The target is a MoaD/ThiS family protein from the Asgard group.

Target sequence: MYTGDLLSIIVNYFGILASKFQTTNDSVELSSGAKIRDLFAHLVDKHDQIFKSYIYDPEKGEMNGEVVVSVNDVPILQMQGLDTLVGDGDQIDILPIFAGGG

Starting binder: MPKWEKAFEELKEKLKGYEVEAVPTNDGIWFIIVLELEDGKKQALPLVKYKPKEKEAIPYYGNIENLPEEVREAFDELKRKLEEQ

Every structure and every change in binding described here is a computed prediction, not a measurement.

The first round mutates the binder from E to Y at position 21, W to Y at 30 and A to V at 44. All told, the variant is predicted to bind far more weakly than the starting design, our initial reference. In that design, E21 rests against the target's I97, W30 covers D73, P75 and L95, and A44 makes a backbone hydrogen bond with target G65. The variant cannot be placed reliably, so the culprit is unclear.

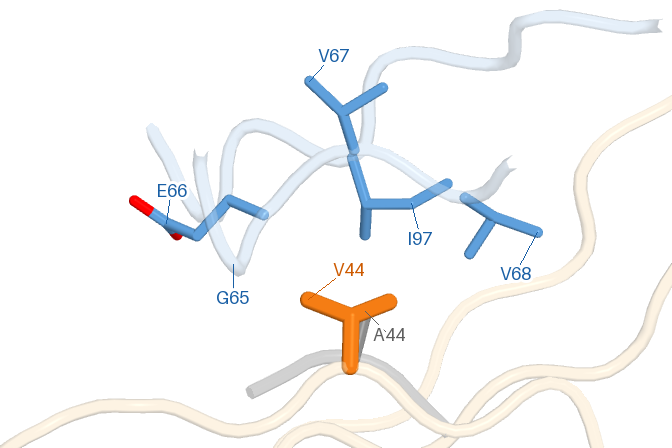
A to V at position 44, overlaid on the earlier pose near G65, E66 and I97, with the old side chain gray, the new one orange and target residues blue. The close-ups each come from a single predicted structure, whose polar contacts are dashed; only those that persist from model to model count as bonds in the text.

Next come E to R at position 19 and L to Y at 45. With these applied, binding is expected to stay about the same. Arginine turns a like-charge pairing with target E66 into a salt bridge, hydrogen bonds to the I97 backbone and lies against A99. Tyrosine settles on target L77, which leucine only grazed. The new contacts don't explain the flat result, and the reference stands.

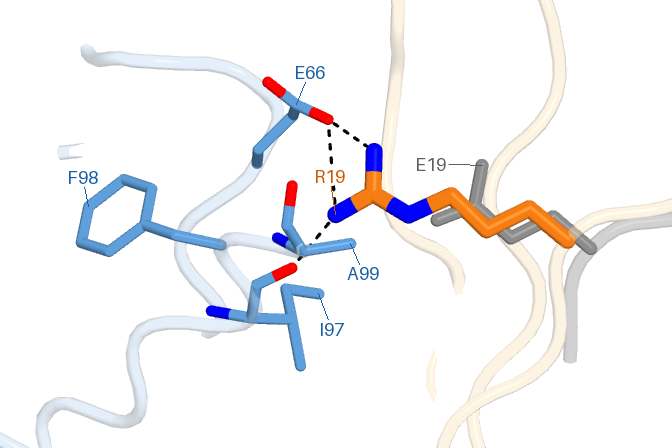
E to R at position 19, with target residues E66, I97, F98 and A99.

Round three tries E to K at position 19, E to N at 21 and P to S at 46. Binding-wise, the variant is predicted to be severely impaired. Lysine pairs with target E66, and asparagine keeps contact with I97. Serine, though, hardly reaches the target's V68 and P75, where proline sat snugly, and binder Q43 loses its hydrogen bond to G65. A small polar group probably suits that nonpolar patch poorly.

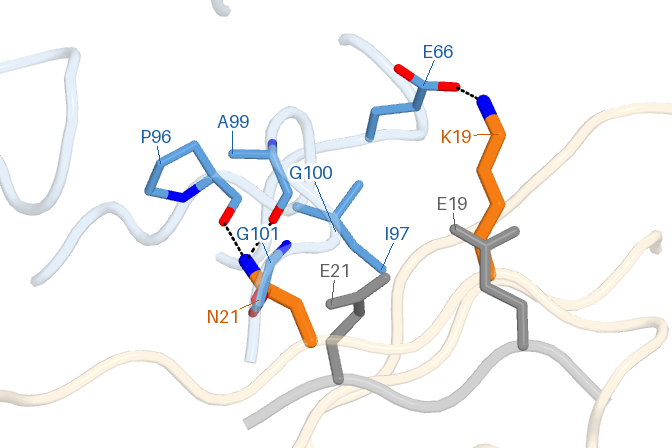
E to N at position 21 and E to K at 19, near the target's E66, P96 and I97.

Round four makes Q to V at position 43 and N to Q at 63. Relative to the reference, the pair weakens the predicted association. Glutamine 43 hydrogen bonds to the backbone of target G65, which a valine side chain cannot do. Position 63 gives up only a faint contact with target Q78, so the missing hydrogen bond is the likelier cause.

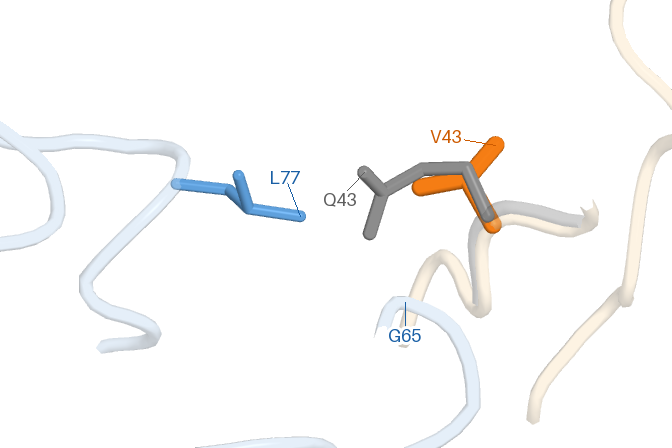
Q to V at position 43, beside target G65 and L77.

Round five pairs K to N at position 42 with Q to S at 43. This variant is predicted to bind less tightly than the reference. Position 42 no longer leans on target E66, and the hydrogen bond from 43 to G65 disappears again. Serine is polar but short, which suggests that reach matters here too.

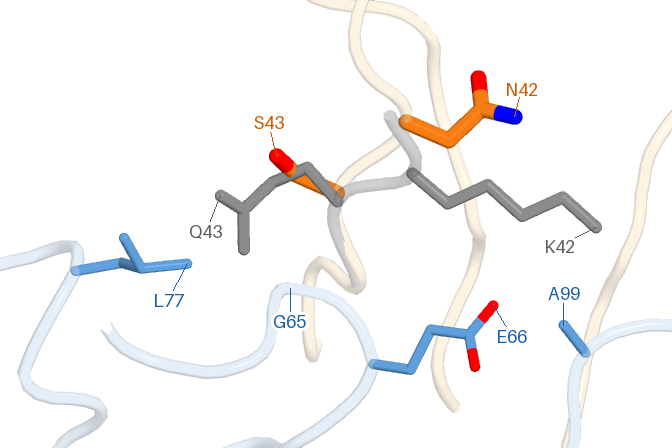
K to N at position 42 and Q to S at 43, near target G65 and E66.

Round six changes D to H at position 27 and K to R at 51. Overall, the variant is predicted to bind much more weakly. Histidine removes a like charge beside target D73 and rests against it, but arginine fails to keep lysine's salt bridge to that aspartate. Binder T25 also slips off target L95. These losses may contribute, though they hardly explain so large a drop.

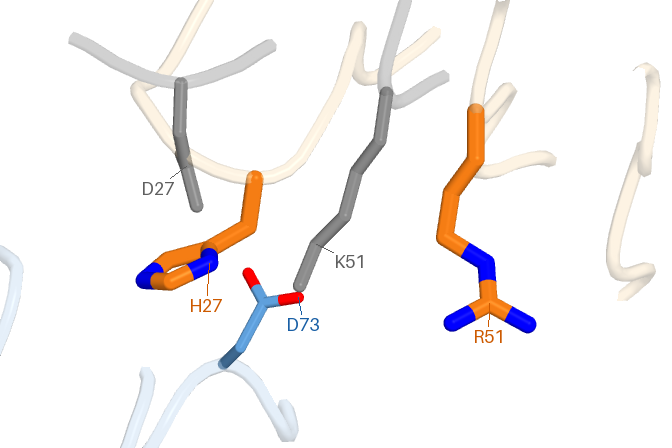
D to H at position 27 and K to R at 51, around target D73.

Round seven brings E to D at position 21 and P to M at 46. With both in place, binding is expected to weaken sharply. The pose shifts: position 21 moves from target I97 to F98, and methionine finds no lasting contact. Binder L47 takes over the V68 and P75 patch, while K41 loses its salt bridge to target E62. Proline's compact ring may help hold this strand in position.

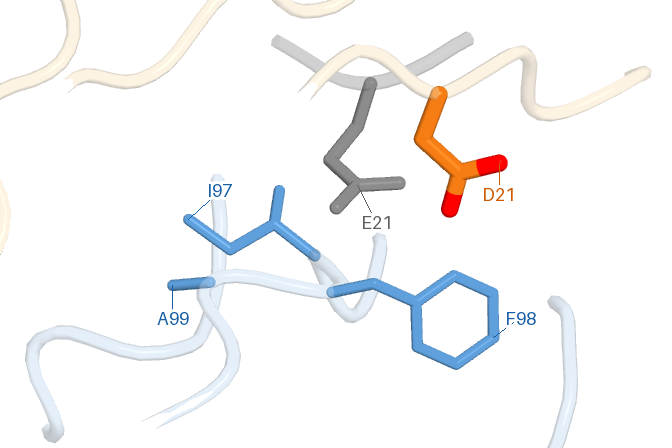
E to D at position 21, with target I97, F98 and A99.

Round eight combines N to E at position 26, K to P at 42 and D to N at 76. Predicted binding is impaired. Position 26 only brushes target F14 either way, and 76 has no stable contact. Proline gives up lysine's contact with target E66 and, lacking a backbone NH, may disturb the strand. Binder T25 again leaves target L95.

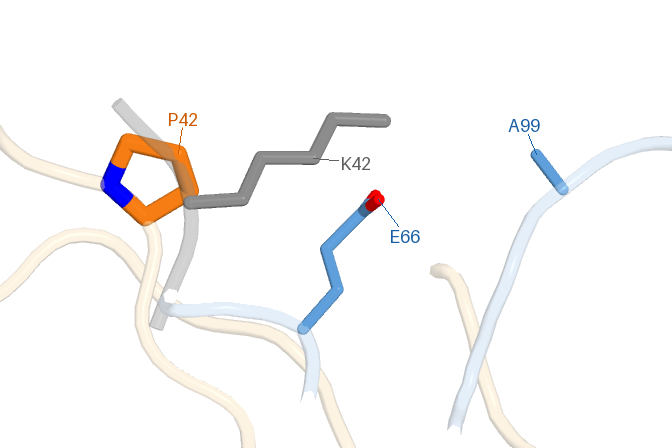
K to P at position 42, near target E66 and A99.

Round nine makes E to D at position 21, I to F at 32, K to R at 42 and Y to N at 60. Against the reference, the modelled association is far weaker. Arginine gains a salt bridge to target E66, but the other mutations shed contacts. Aspartate scarcely reaches I97, phenylalanine keeps I97 but loses V68, and asparagine drops tyrosine's hydrogen bond to the D73 backbone. The thinner nonpolar packing may outweigh the new charge pair.

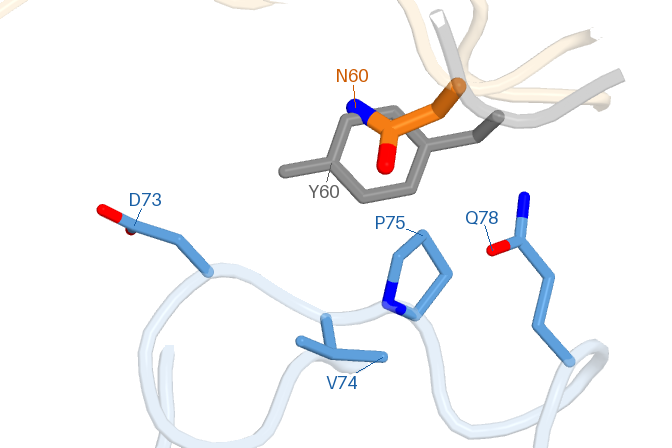
Y to N at position 60, with target D73, V74, P75 and Q78.

Round ten revisits E to R at position 19, now with K to F at 49. The variant is expected to bind more tightly, and it becomes the reference. Arginine again engages the target's E66, I97 and A99. Phenylalanine lies against target D73, binder N63 gains a hydrogen bond to Q78, and both K49 and K51 salt bridges to D73 vanish. Those bridges thus look dispensable. Since R19 brought no net gain in round two, it cannot take sole credit.

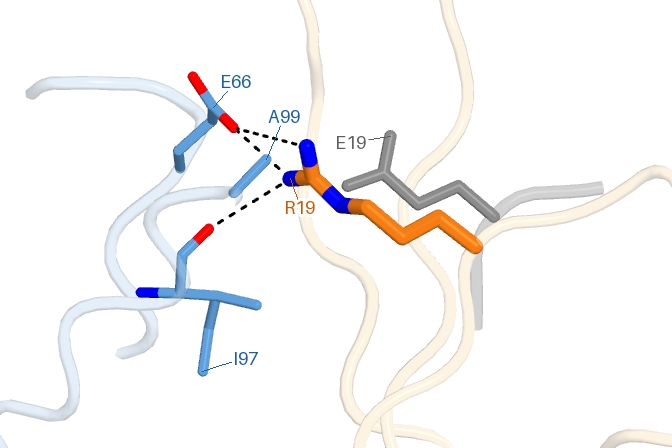
E to R at position 19, beside target E66, I97 and A99.

Round eleven tries V to K at position 23, P to M at 24 and W to V at 30. All told, predicted binding is far weaker, and no dependable pose emerges. In the reference, V23 and W30 both touch target L95, while P24 skims F14. Putting a charge beside that leucine and removing tryptophan's broad ring are both plausible causes.

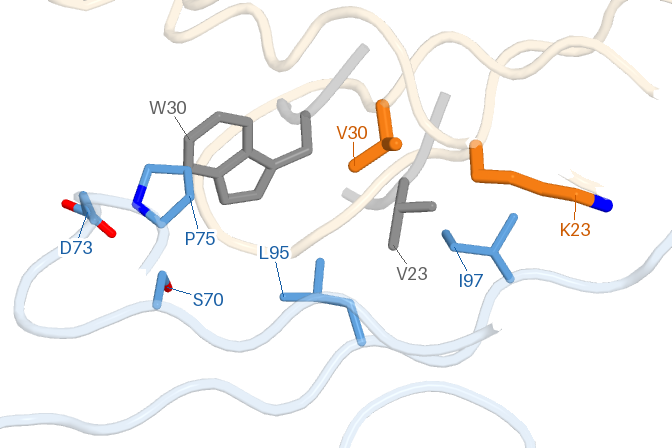
W to V at position 30 and V to K at 23, near target D73, P75 and L95.

Round twelve makes Q to L at position 43, P to W at 46 and Y to M at 60. With these applied, computed binding falls steeply. There is again no trustworthy pose to inspect. Leucine cannot make glutamine's hydrogen bond to target G65, tryptophan may crowd the V68 and P75 patch, and methionine removes the ring that lay against P75 and Q78.

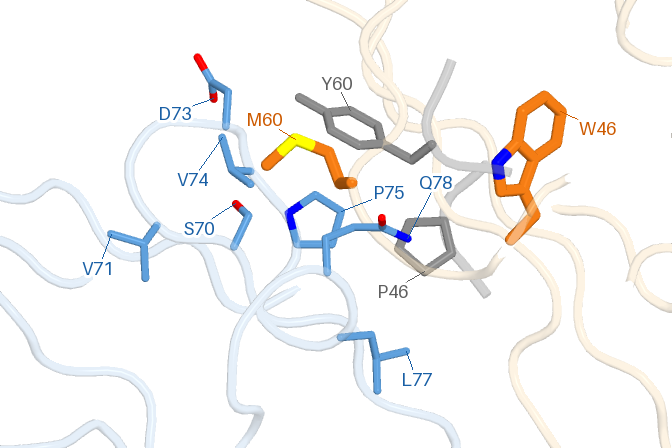
Y to M at position 60 and P to W at 46, overlaid on the earlier pose near target D73, P75 and Q78.

Round thirteen brings D to N at position 27, Y to F at 60 and E to K at 65. Predicted binding improves, and all three carry into the new reference. Asparagine replaces a like charge near target D73 with a hydrogen bond. Phenylalanine loses the hydrogen bond to the D73 backbone but adds V74 to its packing on P75 and Q78, suggesting that the ring matters more than the hydroxyl. Binder position 65 has no lasting target contact.

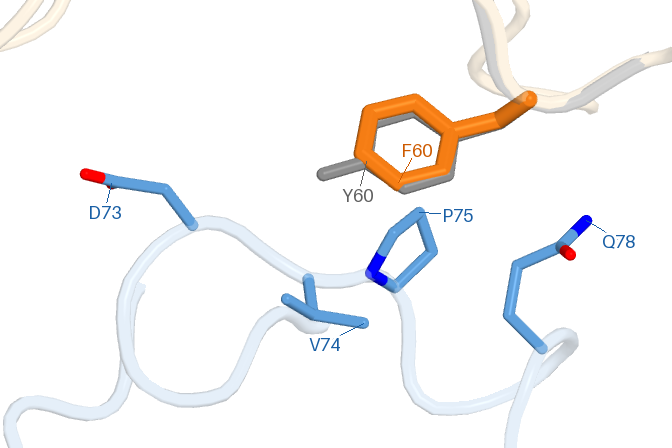
Y to F at position 60, with target D73, V74, P75 and Q78.

Round fourteen changes N to M at position 26, I to M at 32 and Q to N at 43. Relative to the reference, the predicted association weakens greatly. Position 26 still only grazes target F14, and methionine 32 trades I97 for L95. Asparagine keeps glutamine's amide but is one carbon shorter, and the hydrogen bond to target G65 is lost once more.

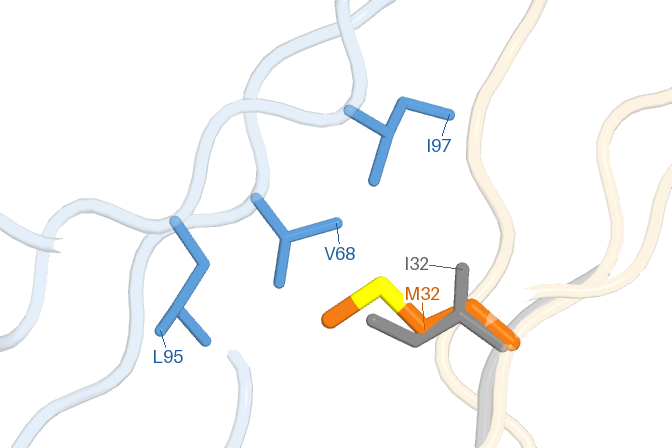
I to M at position 32, among target V68, L95 and I97.

Round fifteen makes A to L at position 7, V to A at 23, L to Y at 45 and P to I at 59. The variant is expected to bind more tightly and takes over as the reference. Tyrosine packs against target L77, alanine eases off L95, and positions 7 and 59 make no steady contact. Binder N26 now rests on target F14, while binder G62 and N63 gain hydrogen bonds to Q78 and the L77 backbone, respectively. Y45 was also in the neutral round two, so the gain may come from the combination settling the interface.

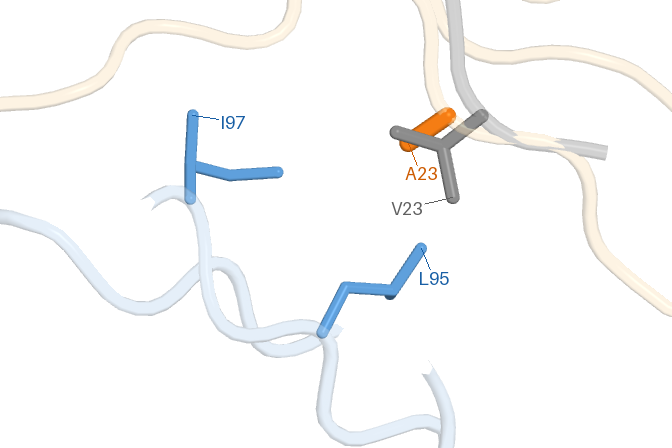
V to A at position 23, beside target L95 and I97.

Round sixteen tries R to Q at position 19, N to Y at 27 and V to S at 34. Overall, the variant is predicted to bind more weakly. Glutamine loses all of arginine's contacts with the target's E66, I97 and A99, and tyrosine drops the hydrogen bond to D73. Position 34 only skirts I97 either way, so the first two mutations are the likelier causes.

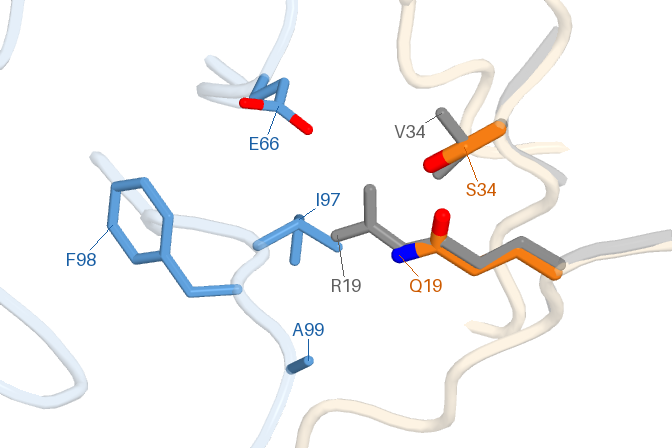
R to Q at position 19 and V to S at 34, near target E66, I97 and A99.

The best design is the one from round fifteen, which also carries the mutations of rounds ten and thirteen. It is predicted to bind far better than the start, with a confidently modelled interface.

Final binder: MPKWEKLFEELKEKLKGYRVEAAPTNNGIWFIIVLELEDGKKQAYPLVFYKPKEKEAIIFYGNIKNLPEEVREAFDELKRKLEEQ

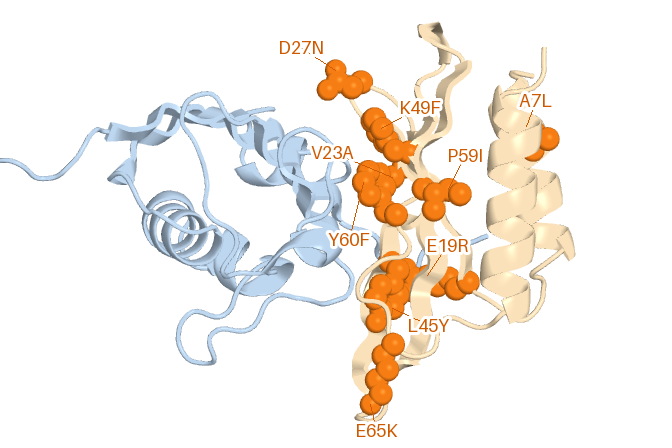
The final complex, with the target pale blue, the binder pale orange and side chains that differ from the start as orange spheres.

Because mutations always came in groups, each position's role is an inference. The predictions favor a binder that covers the target's nonpolar surface: W30 over P75 and L95, a compact P46 on V68 and P75, I32 and the long side chain of E21 on I97, and T25 on F14 and L95. Aromatic rings suit the binder at 45, 49 and 60, against target L77, D73 and V74 through Q78, respectively.

Around that packing, the predictions favor precise polar partners. Binder Q43 and the A44 backbone hold target G65, R19 and K41 pair with target E66 and E62, K42 leans on E66, and a neutral N27 hydrogen bonds to D73. Avoid acidic side chains facing E66 or D73, and be wary of replacing E21, W30, I32, K42, Q43 or P46: every variant that changed one of them is predicted to bind more weakly.